Mutating a minibinder against a cytokinin riboside 5'-monophosphate phosphoribohydrolase

The binder covered an exposed β-strand, the helix beside it and the adjoining loops on its target, a cytokinin riboside 5'-monophosphate phosphoribohydrolase from Alphaproteobacteria. Binding was never measured, and every structure and outcome described here was predicted by computation.

Target sequence: MVFQMTKTVCIFCSTFNPENRFLDEVSHLSELFSEKKIDMVYGGGDKGLMGHAARSMIDKGVKVTGIVPKFLMKYIDRNIGFHKLIETTDMHERKMAMYSLSDIFLVLPGGIGTLDEMTEVLTWNQLGIHSKKVIIGNFEEFWTPYIDLLIHLNKYKFLSDLSRINYSVASNASDILRLIEAPDH

Starting binder, 68 residues: VAADYVAFDFGGVYFYFDKDDPYFTAKELRYIARLFERRAREKGNDPRFRRDFRAFFAAILRRNRERR

Predicted structure:
């Protein structure tokens, strides 16, 4: 009962500097996370959109956990204000920790590393390794080409059944919150 | 991470957290428990490892109860 309303969201996004509209949406999202007492888990980076997301959440009192493999520990800002920091042995353990500690996966704009993370959690969902929501934050249609690719793969039957993958698409921070709060089955 | 953060070693996985607020979620405790189970099978019954595990959980359970 103590845990019923608390959700932990794992966020994947870019370490590159984004457009201002993406920054504004993430700032708004951090207000919503704070108001709803939603916790954040992420890869521990302090640059670009990722760093902005972490700082915005921390500044608004969201409990943020960074999960960083040993070989990347020298590149993180340990004073950013983590509620917890988890140093893992390697990238495999980092992925396992991020998945084990999260209720929901949220994908924000990003590059090839974000694409890798997004595709992996969708694949795990298809394989039944987890049944957790995957929310694609499609700010300004940033991920529309990827969503179209998924539809294309499904049309050729190279996906088991896209409608069975537990993912949703959001256009903005308010949509993201609505999907986070939607009932689980 | 604050200057007073402590680290616990769970077989190469380190948790850094505020020693004065050692609250852990059920998911975190289950993940930690799985790390310990894996390490126990690899290390056998190393008394130092088992002692550290018990001390960690006793501290967490006491602090979570005392917070409220």
């Amino acid at each position: 009962m103590v845990f019923q309303m608390t959700k932990t969201v794992c966020i994947f996004c870019s370490t590159f500097n984004p457009e201002n509209r993406f920054l504004d949406e993430v700032s708004h999202l951090s207000e919503l996370f704070s108001e709803k007492k939603i916790d954040m888990v992420y890869g521990g980076g302090d640059k670009g959109l990722m760093g902005h997301a972490a700082r915005s959440m921390i500044d608004k009192g969201v409990k943020v956990t960074g999960i960083v493999p040993k070989f990347l520990m020298k590149y993180i800002d340990r004073n950013i204000g983590f509620h917890k920091l988890i140093e893992t042995t390697d990238m495999h353990e980092r992925k396992m920790a991020m998945y084990s500690l999260s209720d929901i996966f949220l994908v924000l704009p990003g590059g090839i590393g974000t694409l890798d993370e997004m595709t992996e959690v969708l694949t795990w969902n298809q394989l039944g390794i987890h049944s957790k929501k995957v929310i694609i934050g499609n700010f300004e249609e940033f991920w529309t080409p990827y969503i179209d690719l998924l539809i294309h793969l499904n049309k050729y039957k190279f996906l088991s059944d896209l409608s069975r993958i537990n993912y949703s698409v959001a256009s903005n921070a308010s949509d993201i919150l609505r999907l986070i709060e939607a009932p689980d089955h | 991470v604050a200057a007073d953060y402590v680290a616990f070693d769970f077989g190469g996985v380190y948790f850094y957290f505020d020693k004065d607020d050692p609250y852990f979620t059920a998911k975190e405790l289950r993940y930690i428990a799985r790390l310990f189970e894996r390490r126990a099978r690899e290390k056998g019954n190393d008394p130092r490892f088992r002692r550290d595990f018990r001390a960690f959980f006793a501290a967490i359970l006491r602090r979570n109860r005392e917070r409220r």

In the starting model, binder Y14 and Y16 formed backbone hydrogen bonds with target E87 and L85, while F15 rested against target I86. From the binder's first helix, K27, E28 and R38 made salt bridges to target D103, K84 and E93, respectively. Binder Y31 lay across target A97, S100 and L101 and hydrogen-bonded to E93. Each candidate was made from, and compared with, the best design so far, called the baseline.

The first candidate, V1→T/Y31→I, ranked far worse. Binder V1 had paired through its backbone with target R78, and Y31 had covered part of the target helix. Branched isoleucine may have been a poor substitute for a flat ring, but the mutant could not be placed reliably, so its contacts were unknown.

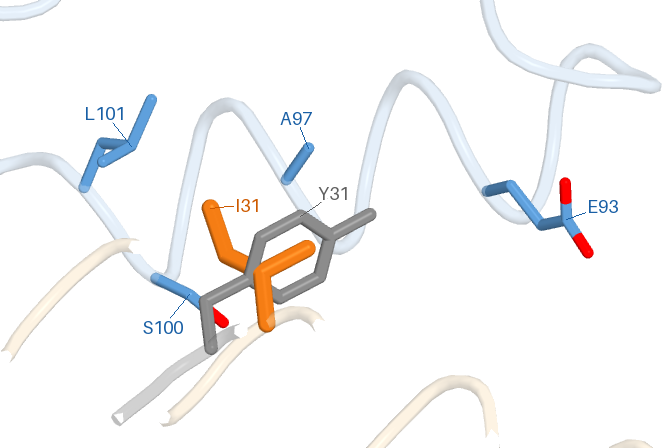
Binder Y31→I near target E93, A97, S100 and L101, with the old side chain gray, the new one orange and target residues blue. Throughout, dashed lines are the polar contacts of just the one model drawn; the text goes by what most predictions agree on, which may be fewer bonds.

A2→R/D18→M/P22→A left the ranking essentially unchanged. Binder D18 had lacked a steady partner, whereas M18 lay against target F82 and H83 and bonded to the H83 backbone. A22 only grazed the target, and R2 found no lasting contact. Losses elsewhere, including the bond from binder Y5 to target F82, may have offset the gains, and the baseline stayed as it was.

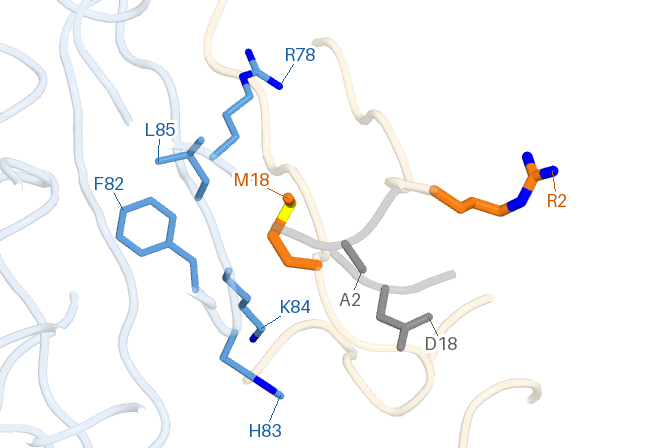
Binder D18→M and A2→R, with target R78 and F82 through L85.

With F15→Y/Y31→L/R38→K, the modelled interface deteriorated. Binder L31 still touched target A97 and L101 but gave up S100 and the hydrogen bond to E93. K38 preserved the salt bridge to target E93 and bonded to T89, while Y15 added contact with target K84. The lost ring at position 31 was a plausible cause, though the mutations were not separated.

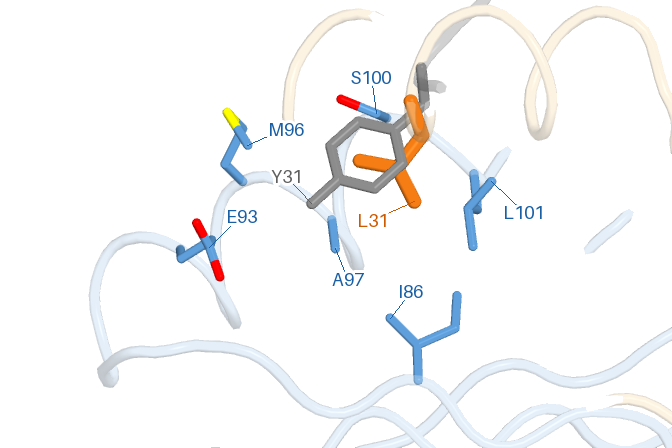
Binder Y31→L among target I86, E93, M96, A97, S100 and L101.

D21→R/F24→V/A26→G was expected to hurt. Of the original residues, only F24 had steadily touched the target, at K84, and the mutant's position was too uncertain to assign new contacts. Shrinking that side chain or loosening the binder helix with glycine could each have contributed.

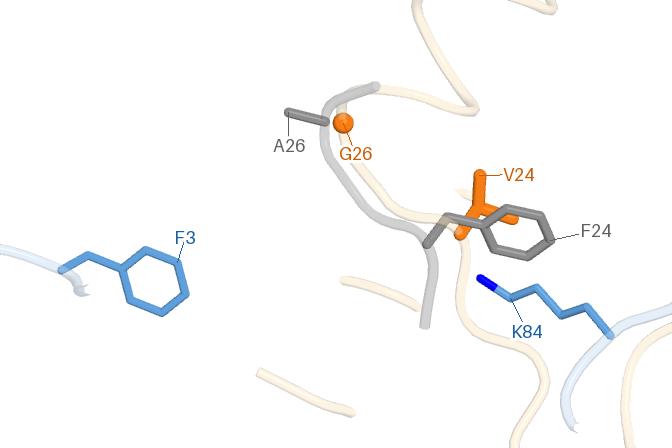
Binder F24→V and A26→G, with target F3 and K84.

The pair K27→R/Y31→V ranked much worse. Binder K27 had lain along target L101 through D103, and arginine retained its charge, whereas valine removed most of the reach of Y31 and is a poor helix former. That cast suspicion on position 31, although no dependable binding geometry emerged to confirm it.

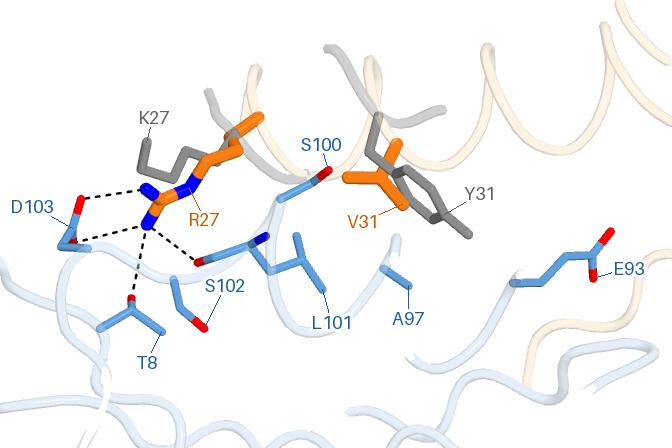
Binder K27→R and Y31→V near target E93, A97 and S100 through D103.

Next came G12→A/F24→L/R38→N, which ranked worse. The replaced residues had supplied a backbone hydrogen bond to target T89, contact with K84 and a salt bridge to E93. Short, neutral asparagine could not have made that bridge, but the predicted complex was too doubtful to show what actually changed.

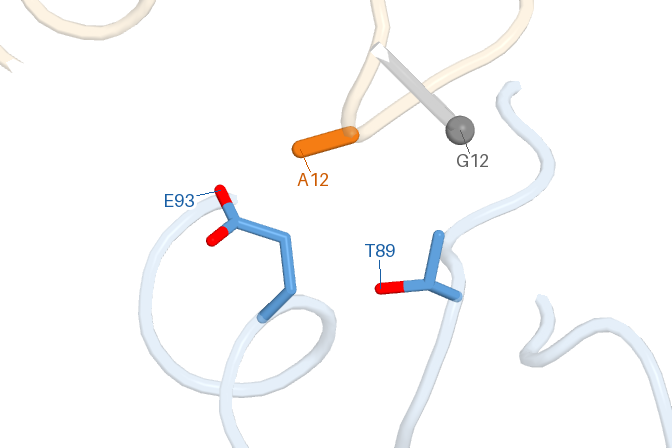
Binder G12→A beside target T89 and E93.

The modelled interface improved with V13→T/Y23→L, and this candidate became the baseline. Binder V13 had rested against target T88 and E93, while T13 hydrogen-bonded to E93. Threonine has valine's shape but carries a hydroxyl, which probably suited the neighboring carboxylate. L23 only brushed target K84, to which the Y23 backbone had bonded. Elsewhere, binder D18 and D21 gained hydrogen bonds to target H83, and G12 lost its bond to target T89. Neither mutation could be credited alone.

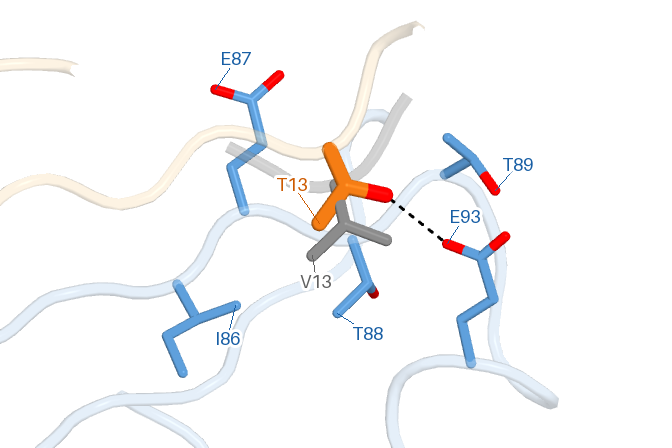
Binder V13→T with target I86 through T89 and E93.

On this baseline, G12→E/Y31→F/R34→N ranked worse. Binder Y31 had covered target M96, A97 and S100 and bonded to the E93 backbone, but F31 retained only A97. N34 lost the arginine's hydrogen bond to target S100, and E12 stayed at the margin of the interface. Thinner coverage of the target helix was a likely explanation.

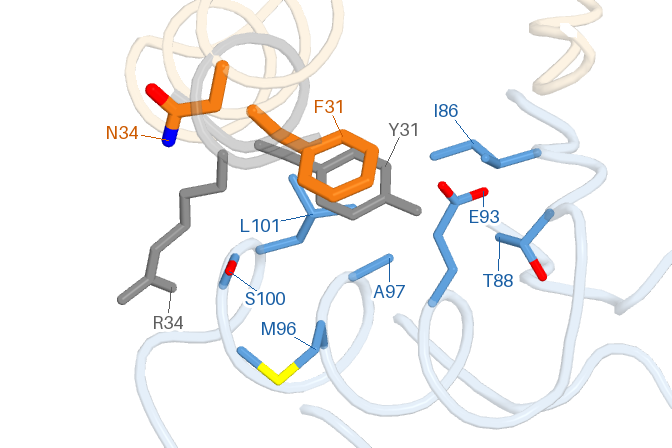
Binder Y31→F and R34→N with target E93, M96, A97 and S100.

G12→H/R38→S was expected to hurt badly. In the baseline, binder R38 had reached target H92 and M96, hydrogen-bonding to H92 and forming a salt bridge with E93. Serine held none of these, and H12 merely skimmed the target strand. Either the shortening at position 38 or the loss of a flexible glycine could have been responsible.

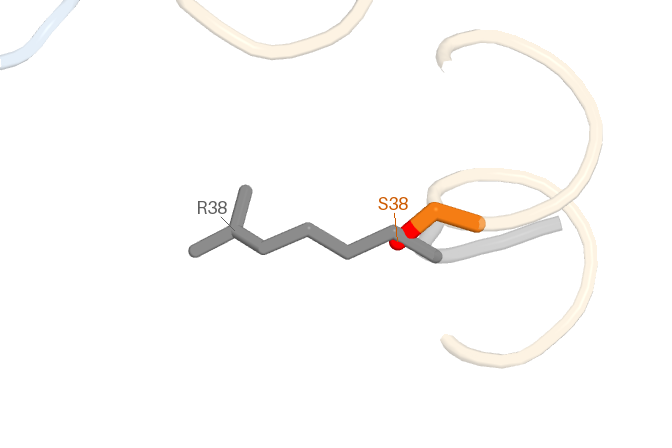
Binder R38→S, with the old binder laid onto the new pose and no target residue close enough to draw.

Under Y5→F/Y16→R, the modelled interface deteriorated sharply. Binder Y5 had bonded to the backbone of target F82, and Y16 had leaned on target L85 while hydrogen-bonding to E87. Removing both hydroxyls and one ring may have unsettled the strand pairing, but the mutant had no trustworthy placement from which to judge.

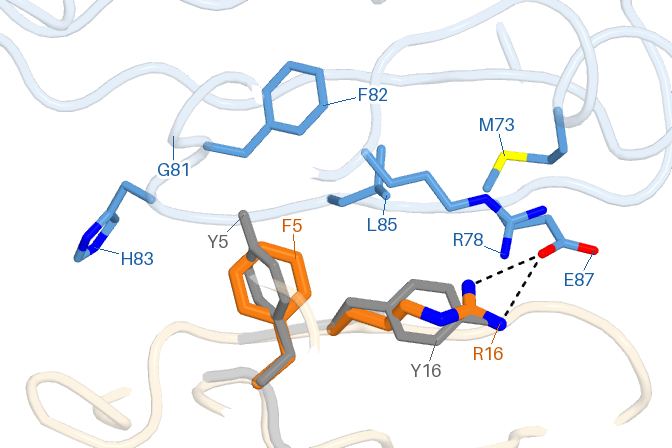
Binder Y16→R and Y5→F near target M73, R78, F82, L85 and E87.

D18→M/P22→A/Y31→F ranked better, and all three mutations were carried forward. Binder M18 kept the backbone bond to target H83 and now also nestled against that residue, while A22 had no steady partner. F31 lost the bond to the target E93 backbone but still covered M96, A97 and S100, suggesting that the ring mattered more than its hydroxyl. The gain came despite the loss of binder R38's salt bridge to target E93. Each mutation had appeared earlier in a candidate that brought no improvement, so their value seemed to depend on the surrounding sequence.

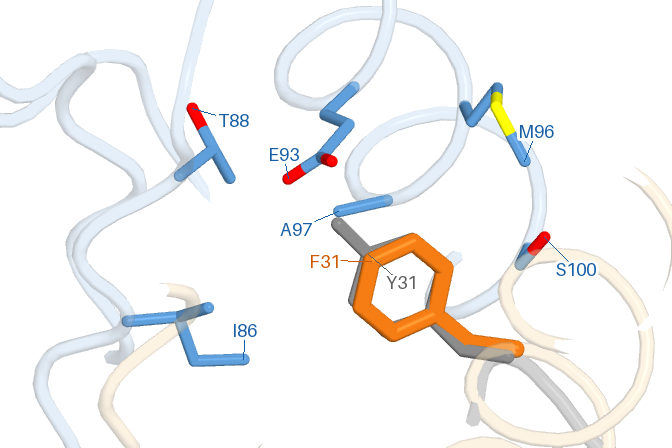
Binder Y31→F among target I86, T88, E93, M96, A97 and S100.

L23→V/R38→I made no appreciable difference and was not kept. Binder V23 retained the backbone bond to target K84 that L23 made in this baseline. At position 38, isoleucine exchanged arginine's hold on target H92 for nonpolar contact with M96. A positive charge there therefore appeared dispensable in this setting.

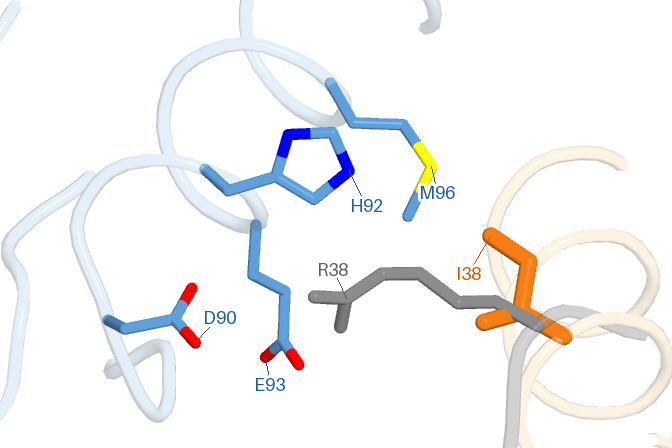
Binder R38→I near target D90, H92, E93 and M96.

The candidate carrying G12→H/F31→L ranked far worse. Binder L31 touched target M96, A97 and L101 but no longer S100, and H12 made no stable contact. The strand pairing also appeared to slip: binder F15 replaced Y14 as the backbone partner of target E87 and left I86. Glycine allows turn geometries that other residues resist, so its replacement might have caused the slip, though loss of the ring remained an alternative.

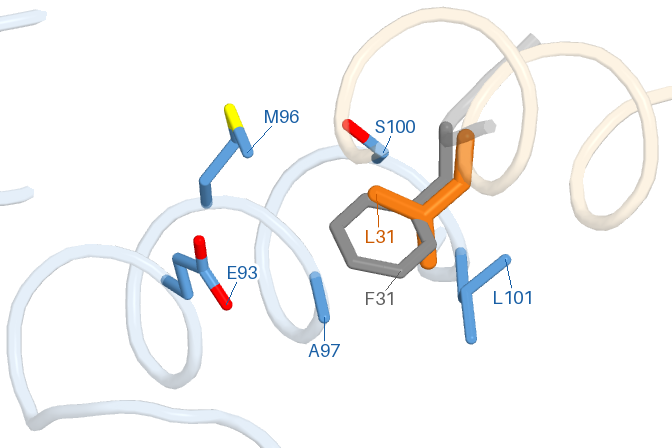
Binder F31→L with target E93, M96, A97, S100 and L101.

A2→R/A26→E was expected to help, and it gave the new baseline. Neither position held steady contact with the target before or after. Binder T13 gained close contact with target E93, as did K27 with target S102, while R38 let go of target H92. These shifts did not clearly explain the result, which may have been indirect.

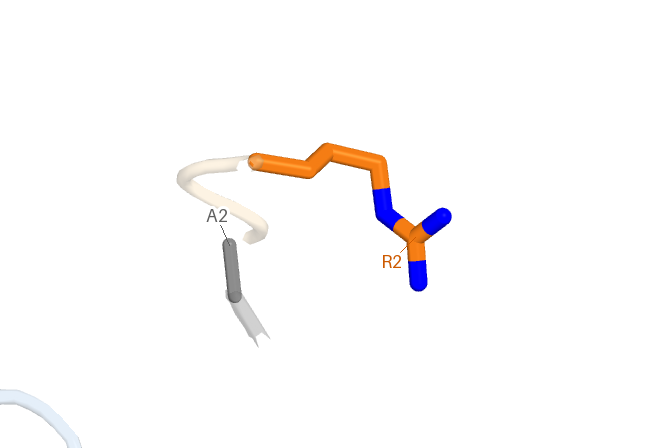
Binder A2→R, with the old binder superimposed on the new pose and no target residue near enough to show.

After Y16→D/F24→M, the modelled interface deteriorated greatly. Binder D16 stayed paired with target L85 and gained a salt bridge to R78, but lost the hydrogen bond to E87. M24, like F24, hardly reached target K84. The new bridge may not have compensated for removing a broad ring and placing a negative charge near target E87.

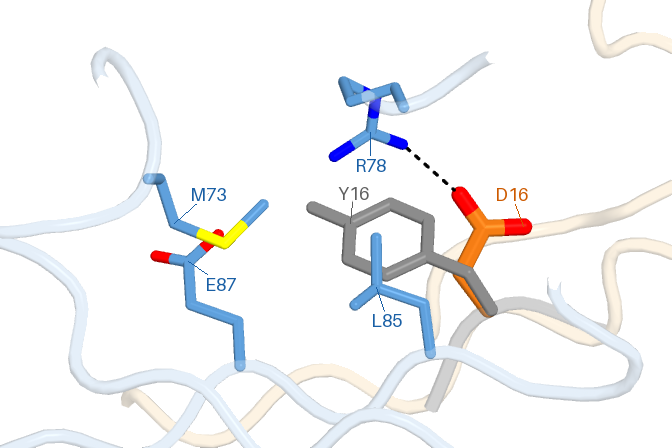
Binder Y16→D among target M73, R78, L85 and E87.

A3→P/Y14→I ranked much worse. Binder P3 picked up contact with target N79, and I14 kept both the backbone bond and the contact with target E87. Farther along, binder M18 parted from target K84, and K19 lost its backbone bond and contact with target H83. That end of the pairing may have loosened, although which mutation was responsible was unclear.

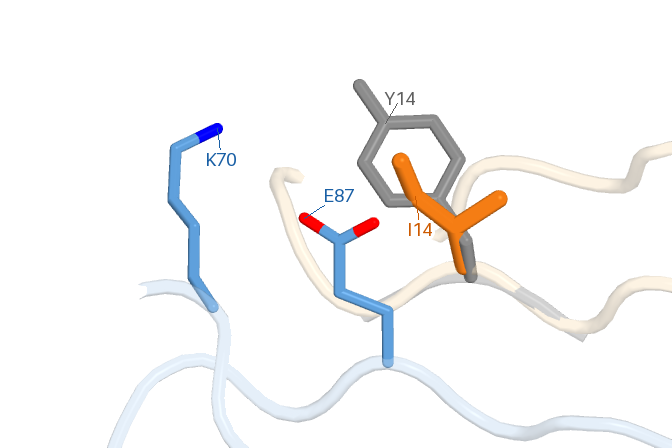
Binder Y14→I beside target K70 and E87.

The best design overall was the baseline reached with A2→R/A26→E. It carried A2→R/V13→T/D18→M/P22→A/Y23→L/A26→E/Y31→F, ranked far better than the starting binder, and had a confidently predicted interface.

Final binder: VRADYVAFDFGGTYFYFMKDDALFTEKELRFIARLFERRAREKGNDPRFRRDFRAFFAAILRRNRERR

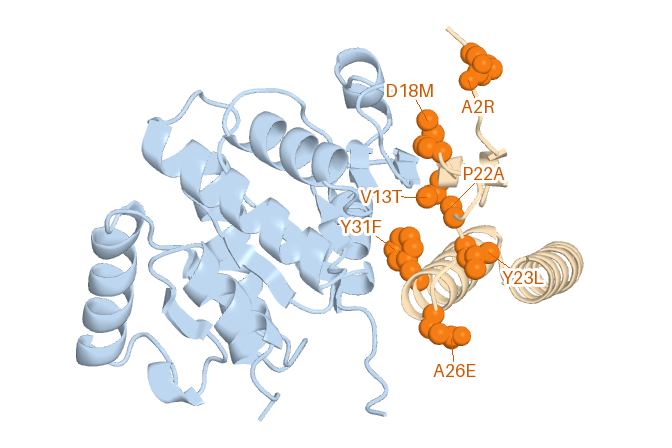
The final complex, with the target pale blue, the binder pale orange and side chains that differ from the start as orange spheres.

Against this target, the predictions favored a binder that paired with the exposed strand and covered the adjacent helix. Binder Y14, F15 and Y16 carried the pairing along target L85 to E87, and all remained aromatic in the best design. At one end, M18 and K19 bonded through their backbones to target H83, with the methionine covering F82 through K84, and acidic D21 met target K63. At the other, a small hydroxyl-bearing residue at binder position 13 suited target E93.

On the binder helix, the predictions favored an aromatic ring at position 31 over target M96, A97 and S100, with no need for a hydroxyl. Around it, binder K27, E28 and R39 complemented the charges of target D103, K84 and E93, while R34 bonded to target S100. Binder position 38 tolerated isoleucine as well as arginine. The changes to avoid were aliphatic residues at position 31, replacement of G12, and loss of the tyrosine at position 14 or 16. Every candidate containing one of these ranked worse, although each was tested only alongside other mutations.